# A minibinder interface with fatty acid binding protein 9

Target, fatty acid binding protein 9: MLDPFLGTWKLVSSENFDNYLKELGMSFAARNVGGLAKPTVTISAKGEMFTIKTNGQNTEISFKLGEEFDETTADNREVKSIITLENGTLVHVQKWQGKETTIKRKIVDGKMMVVCSMNNVVSTRIYEKI

Starting binder, 87 residues: EELMRLKRQLERTINAFIAFARHERDDRRFADKAQKLLRKFARLRRRIRALDEDPRLKRFLVNLIDRIEQIYEGRRREAREAALARQ

In silico complex, binder last:
Amino acid sequence: MLDPFLGTWKLVSSENFDNYLKELGMSFAARNVGGLAKPTVTISAKGEMFTIKTNGQNTEISFKLGEEFDETTADNREVKSIITLENGTLVHVQKWQGKETTIKRKIVDGKMMVVCSMNNVVSTRIYEKI
Amino acid sequence: EELMRLKRQLERTINAFIAFARHERDDRRFADKAQKLLRKFARLRRRIRALDEDPRLKRFLVNLIDRIEQIYEGRRREAREAALARQ
Repeated sequence: MLDPFLGTWKLVSSENFDNYLKELGMSFAARNVGGLAKPTVTISAKGEMFTIKTNGQNTEISFKLGEEFDETTADNREVKSIITLENGTLVHVQKWQGKETTIKRKIVDGKMMVVCSMNNVVSTRIYEKI
Repeated sequence: EELMRLKRQLERTINAFIAFARHERDDRRFADKAQKLLRKFARLRRRIRALDEDPRLKRFLVNLIDRIEQIYEGRRREAREAALARQ
């Protein structure tokens, strides 16, 4: 059930995000911009189709749970993505060029905790509903 | 190629501005320099858009400019207003 995730969320804390972006292969300049951004994220649903839109970055993905889709990421990767709901956690796996990263979203005490991992590098970001 | 040259110029400009913004405490000096750099970003965007080269890289670079402008335009306006209030 994705109802707890629906709505608009604002970033309120971020840990280790620069190292995660570095692991993704982002340039120093692009990481600086990414590290300073405080985006809002809107998650919405229409039937079985879900949309995650990051405001101000012109990025938007639409998907059905469990169905692989093509995604161009904000950092200019062309990935194969699949998003599933596993024990209340929204799990987004991106795969490209033999590499993989996972973004997990979970609601904890009314806040959305977003954990990004690649290899042994983990970043935790917290969003509050607005 | 010209797009790669503009990419490097954009990256240098971003890095220099972030370093400046980290250390600047004077509201007038921040607002003035931020305005100059935001104008430079606007010129870089136009030059990038005008090239008939890799459209995916062009889109990425334009989006990067858009994001840094969003980060700093509000801070520039706040600094300008604060500097004027002190006169």

The site combined a largely nonpolar helical patch of the target, including Phe28, Ala29, Val33 and Leu36, with more polar loop and strand segments at Asn55 to Asn58 and Ala74 to Glu78. Binder helix 1 lay against the helical patch, while helix 3 reached all three regions. All structures and binding outcomes here were computed, and none was measured.

## The edges near target Asn76 and Ser27

In trial 1, F60Y made the binder far more likely to bind, by the model. Binder Phe60 had rested against target Asp75 and Asn76, and tyrosine extended that contact to Ala74. Binder Asn63 and Arg67 gained hydrogen bonds to the target backbone at Gln57 and Gly56, respectively. A ring with a hydroxyl probably suited this polar loop, and the variant became the running best.

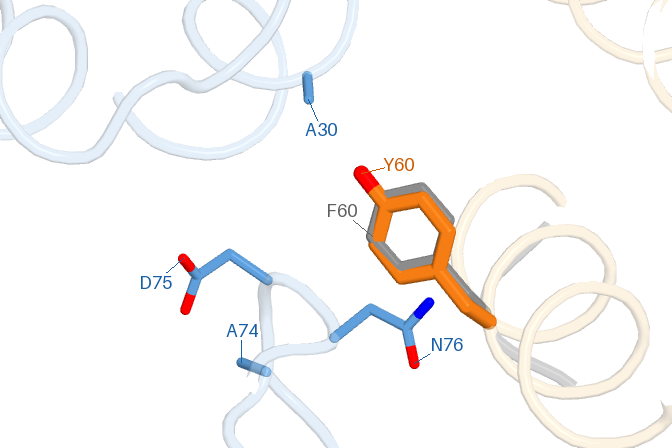
F60Y, with the old side chain in gray, the new one in orange, and target Ala30, Ala74, Asp75 and Asn76 in blue. Here and below, any dashes link polar atoms that lie close in one sampled model; only those that persist from model to model count as bonds in the text.

Trial 2, E11T, was predicted to be far less likely to bind than the running best. Binder Glu11 had hydrogen-bonded to target Ser27 and touched Ala29. Threonine may have been too short to do the same, although the variant could not be placed reliably.

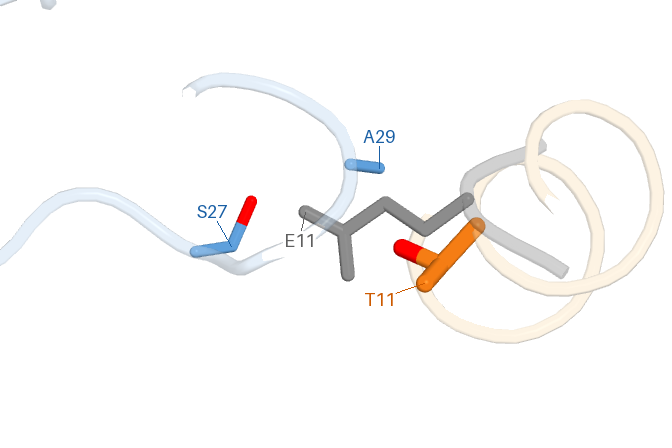
E11T overlaid on the earlier design's pose, near target Ser27 and Ala29.

R56E, in trial 3, also sharply lowered the modelled likelihood of binding. Binder Arg56 had formed a salt bridge with target Glu78 and hydrogen bonds with Asn76. No dependable pose emerged, but repulsion between the new carboxylate and target Glu78 was a plausible cause.

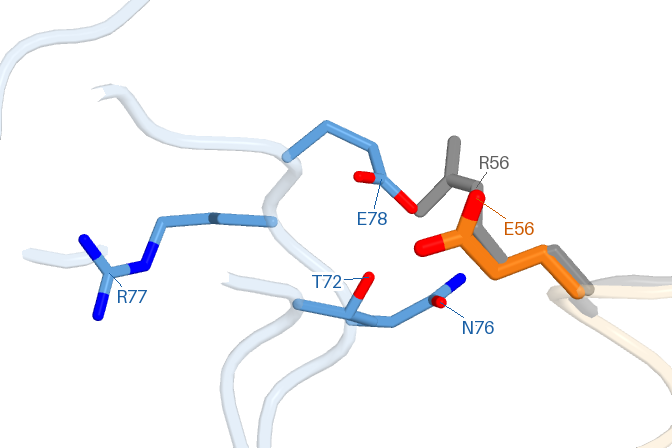
R56E overlaid on the earlier design's pose, near target Thr72, Asn76, Arg77 and Glu78.

With E11D in trial 4, the model judged binding far less likely. Aspartate kept the charge and the contact with target Ala29 but lost the hydrogen bond to Ser27. Together with the threonine result, this suggested that reach mattered and that charge alone was insufficient.

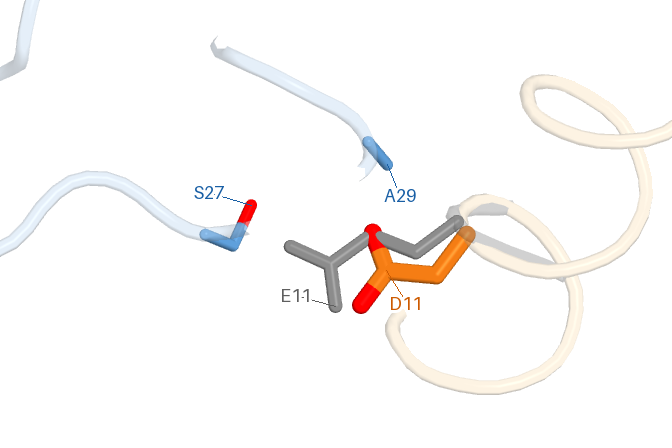
E11D beside target Ser27 and Ala29.

## Helix 3 along the polar segments

Trial 5 paired L57F/N63I, and predicted binding became much less likely. Binder Leu57 had only grazed target Asn76, whereas binder Asn63 had hydrogen-bonded to target Asn58 and the Gln57 backbone. An isoleucine side chain cannot make those bonds, but with no reliable pose and two substitutions, the cause stayed open.

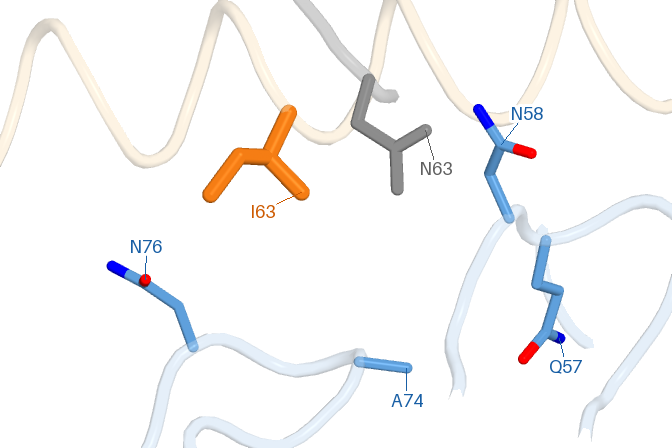
N63I among target Gln57, Asn58, Ala74 and Asn76.

The F20V/D66Y variant of trial 6 was more likely to bind, by the model. Binder position 20 had no persistent target contact in either form. Binder Asp66 had just brushed target Asn58, while tyrosine spread across Gly56, Gln57 and Asn58. Binder Arg22 gained a hydrogen bond to target Asn32, although the backbone bonds from trial 1 disappeared. The ring's broader coverage may have helped, but it was not tested apart from F20V. Both substitutions were carried forward.

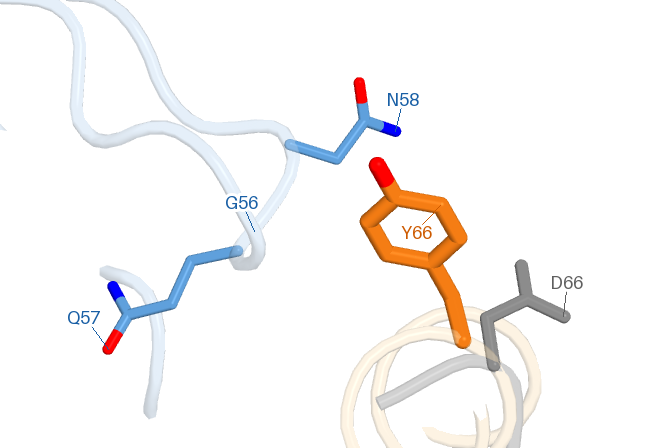
D66Y beside target Gly56, Gln57 and Asn58.

In trial 7, R56K/I71A left the design far less likely to bind in the model. Lysine preserved the salt bridge to target Glu78 but gave up arginine's hydrogen bonds and packing with Asn76. Binder Ile71 had covered target Val33, Leu36 and Ala37, of which alanine reached only Leu36. Either loss could have been responsible.

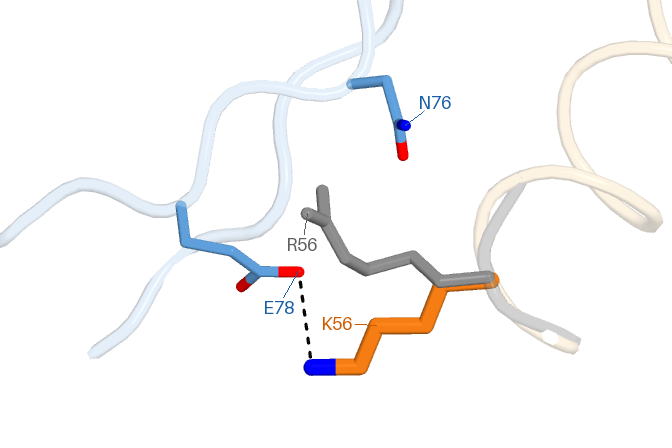
R56K beside target Asn76 and Glu78.

## The helical patch around target Val33

Trial 8, I14L, made predicted binding less likely. Both side chains sat against target Ala29 and Val33, so the contacts did not explain the decline. Isoleucine's branching may simply have fitted that surface better.

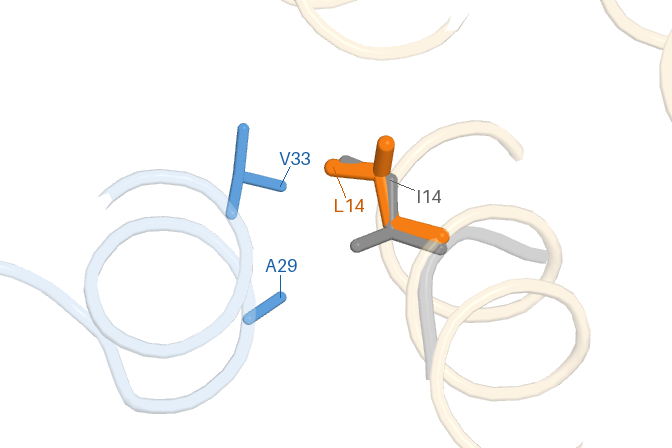
I14L beside target Ala29 and Val33.

N15M/R67F in trial 9 left the modelled chance of binding about the same. Binder Asn15 had touched target Phe28, and methionine added Ala29 and Asn32. Phenylalanine retained arginine's contacts with target Val33 and Gln57 and added Gly56, while a salt bridge between binder Glu78 and target Lys38 was lost. The wider nonpolar contact brought no net benefit, and the pair was not kept.

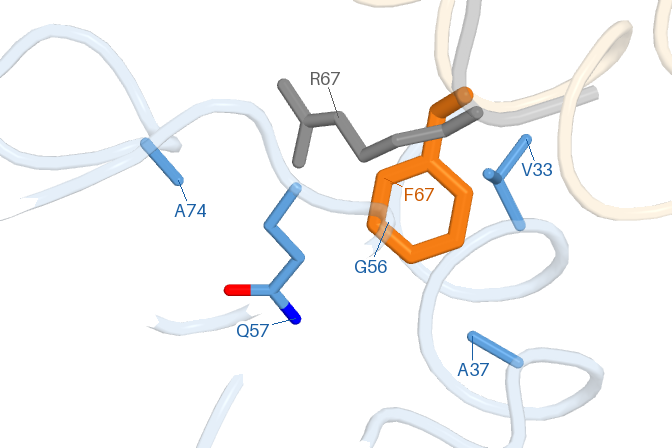
R67F among target Val33, Ala37, Gly56, Gln57 and Ala74.

After L64Y in trial 10, binding was far less likely, by the model. Binder Leu64 had lightly touched target Ala30, whereas tyrosine pressed against Ala30 and Val33. Meanwhile, binder Arg56 lost part of its hold on target Asn76, and binder Tyr60 lost contact with target Ala74. The bulky ring may have wedged helix 3 away from that segment.

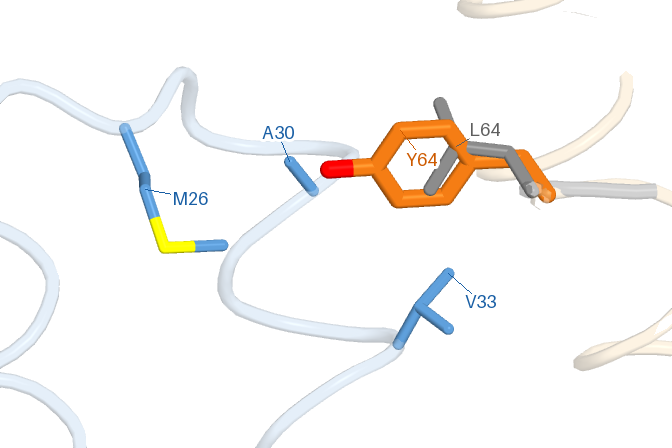
L64Y near target Met26, Ala30 and Val33.

Trial 11 combined L64F/I71V and produced a large fall in the predicted likelihood of binding. There was no trustworthy pose to inspect. Phenylalanine might have crowded target Ala30, or the smaller valine might have covered less of target Val33, Leu36 and Ala37 than isoleucine had.

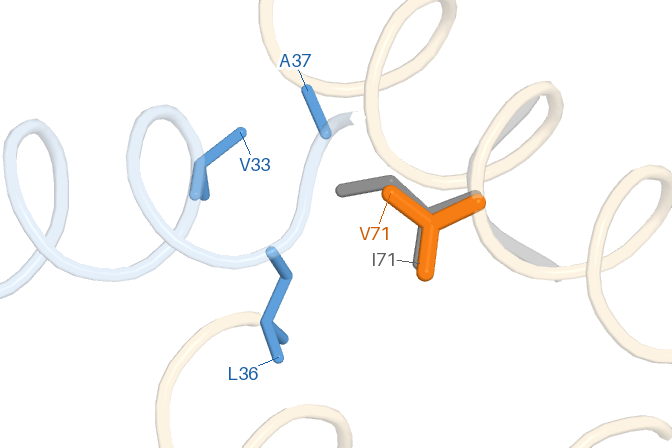
I71V near target Val33, Leu36 and Ala37.

Trial 12 combined I18A/R67Q, which the model found far more likely to bind. Alanine kept isoleucine's contact with target Asn32 but not with Leu36, and glutamine touched target Val33 and Gln57 as arginine had. Nearby, binder Phe17 now met target Leu36, and binder Asn15 gained packing with target Ala29 and a hydrogen bond to Asn32. Less bulk may have let helix 1 settle better, or removing a positive charge may have helped. The effects were not separated, and both substitutions entered the running best.

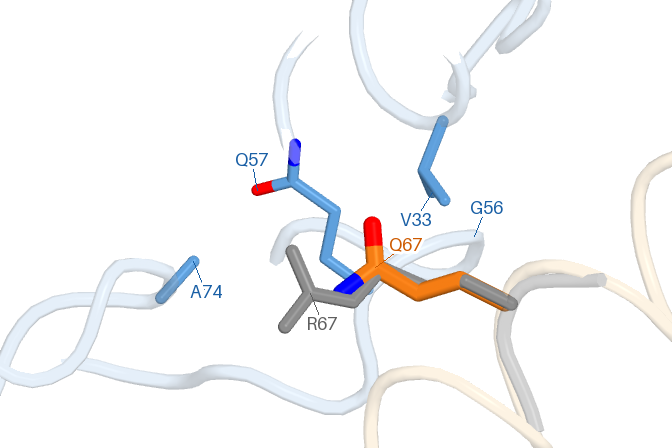
R67Q among target Val33, Gly56, Gln57 and Ala74.

With L64R/I71Q, trial 13 was much less likely to bind, according to the model. Binder Leu64 had skimmed target Val33, and binder Ile71 had lain across the nonpolar patch. The variant's placement was uncertain, but burying charged or polar groups there would probably have been costly.

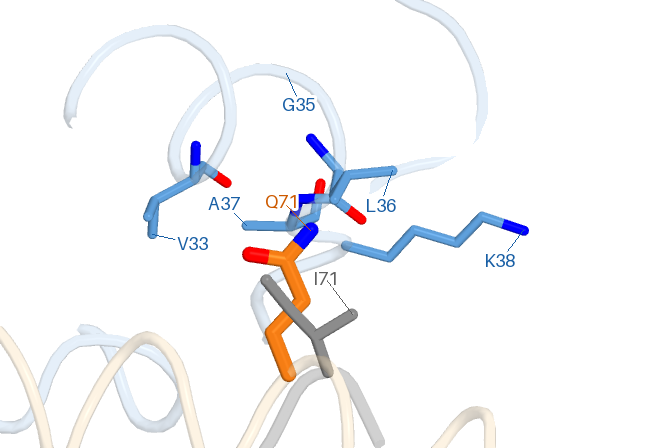
I71Q overlaid on the earlier design's pose, near target Val33, Leu36 and Ala37.

## Across the loops and the nonpolar patch

Y66H, in trial 14, made little difference to the predicted likelihood of binding and was not retained. Binder Tyr66 had hydrogen-bonded to the backbone of target Asn55 and leaned on Gln57 and Asn58. Histidine instead both touched and hydrogen-bonded to target Asn58, suggesting that either polar ring could serve.

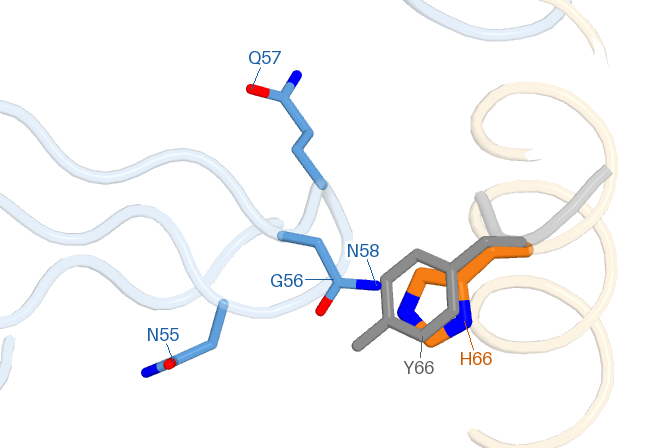
Y66H beside target Asn55, Gly56, Gln57 and Asn58.

The model rated Y60L/L64V, trial 15, far less likely to bind. Leucine at binder position 60 kept contact with target Asn76 but lost Asp75. Valine at position 64 still only skimmed target Val33, and binder Ile71 lost contact with that residue. Removing the ring was a plausible cause, though valine's weaker preference for helices could also have contributed.

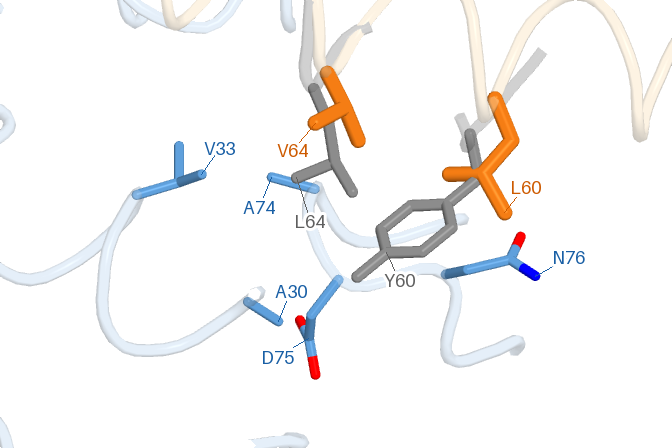
Y60L/L64V near target Ala30, Val33, Ala74, Asp75 and Asn76.

In trial 16, I14S/Y66A greatly reduced the modelled chance of binding. Serine kept only a faint contact with target Val33, where isoleucine had covered both Ala29 and Val33. Alanine lost tyrosine's bond to target Asn55 and scarcely reached Asn58. New hydrogen bonds from binder Arg22, Asn63 and Gln70 apparently did not compensate for trimming both side chains.

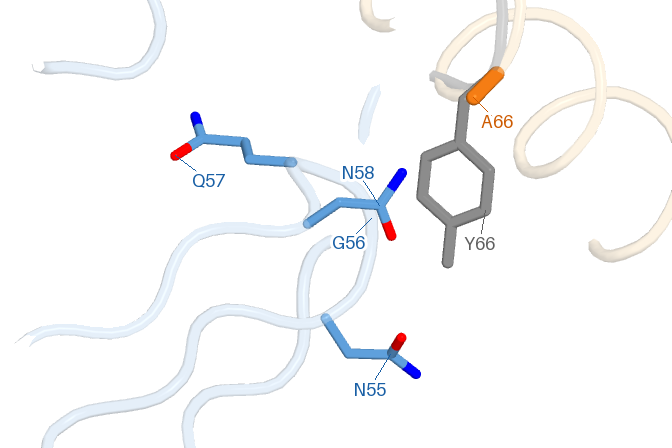
Y66A beside target Asn55, Gly56, Gln57 and Asn58.

Trial 17, Q67M, was about as likely to bind as the running best, by the model, and was not adopted. Methionine lay against target Val33 and Gln57 just as glutamine had, which implied that the amide was dispensable.

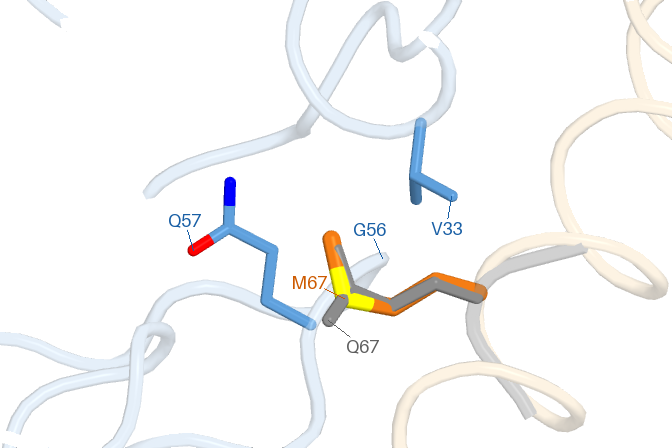
Q67M near target Val33, Gly56 and Gln57.

I71N in trial 18 made binding far less likely in the prediction. Although no reliable pose resulted, this substitution isolated binder position 71. A polar amide was presumably a poor replacement for isoleucine against target Val33, Leu36 and Ala37.

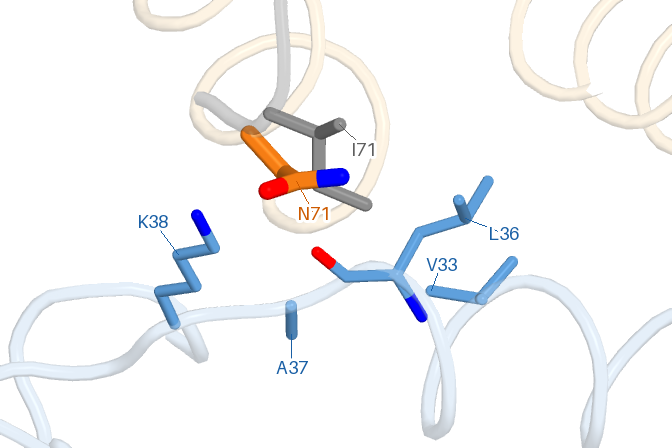
I71N overlaid on the earlier design's pose, near target Val33, Leu36, Ala37 and Lys38.

For E11L/I71W in trial 19, the computed likelihood of binding dropped steeply. Leucine touched target Ala29, as had binder Glu11, which no longer bonded to target Ser27 in the running best. Tryptophan stayed on target Leu36 and hydrogen-bonded to its backbone but lost Val33 and Ala37. Binder Ala21 and Arg22 also parted from target Leu36. The indole may have been too large, though E11L could have shared the blame.

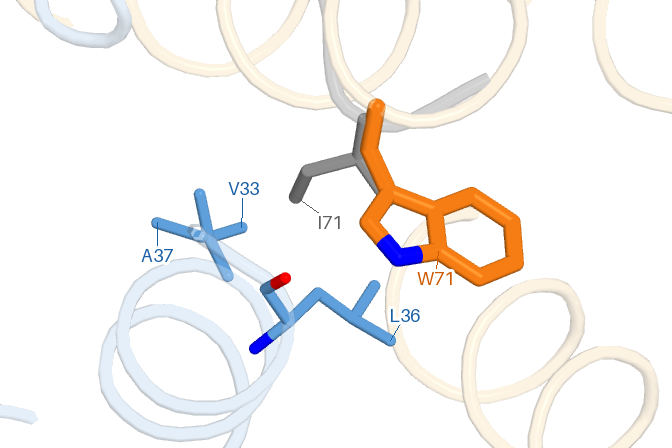
I71W near target Val33, Leu36 and Ala37.

## The whole interface

The best design overall came from trial 12. It carried I18A/F20V/F60Y/D66Y/R67Q and was far more likely to bind than the starting binder, by the model.

Its sequence: EELMRLKRQLERTINAFAAVARHERDDRRFADKAQKLLRKFARLRRRIRALDEDPRLKRYLVNLIYQIEQIYEGRRREAREAALARQ

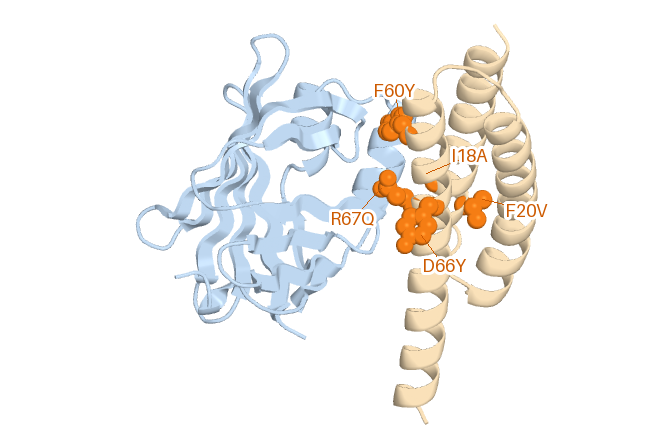
The final complex, with the target in pale blue, the binder in pale orange, and side chains that differ from the start as orange spheres.

Against the target's helical patch, the predictions favored medium-sized aliphatic side chains: binder Ile14, Leu64 and Ile71. Every variant that altered one of them fared worse, although many carried a second substitution. Binder Ala18 and Gln67 were favored as a pair, with methionine an acceptable alternative at position 67.

Along the polar edges, the predictions favored binder Arg56 facing target Asn76 and Glu78, binder Tyr60 over target Asp75 and Asn76, and binder Glu11 beside target Ala29. Tyrosine or histidine suited binder position 66, next to target Asn58. The clearest changes to avoid in the binder were shortening position 11, reversing the charge at 56, putting a bulky ring at 64 and placing a polar side chain at 71.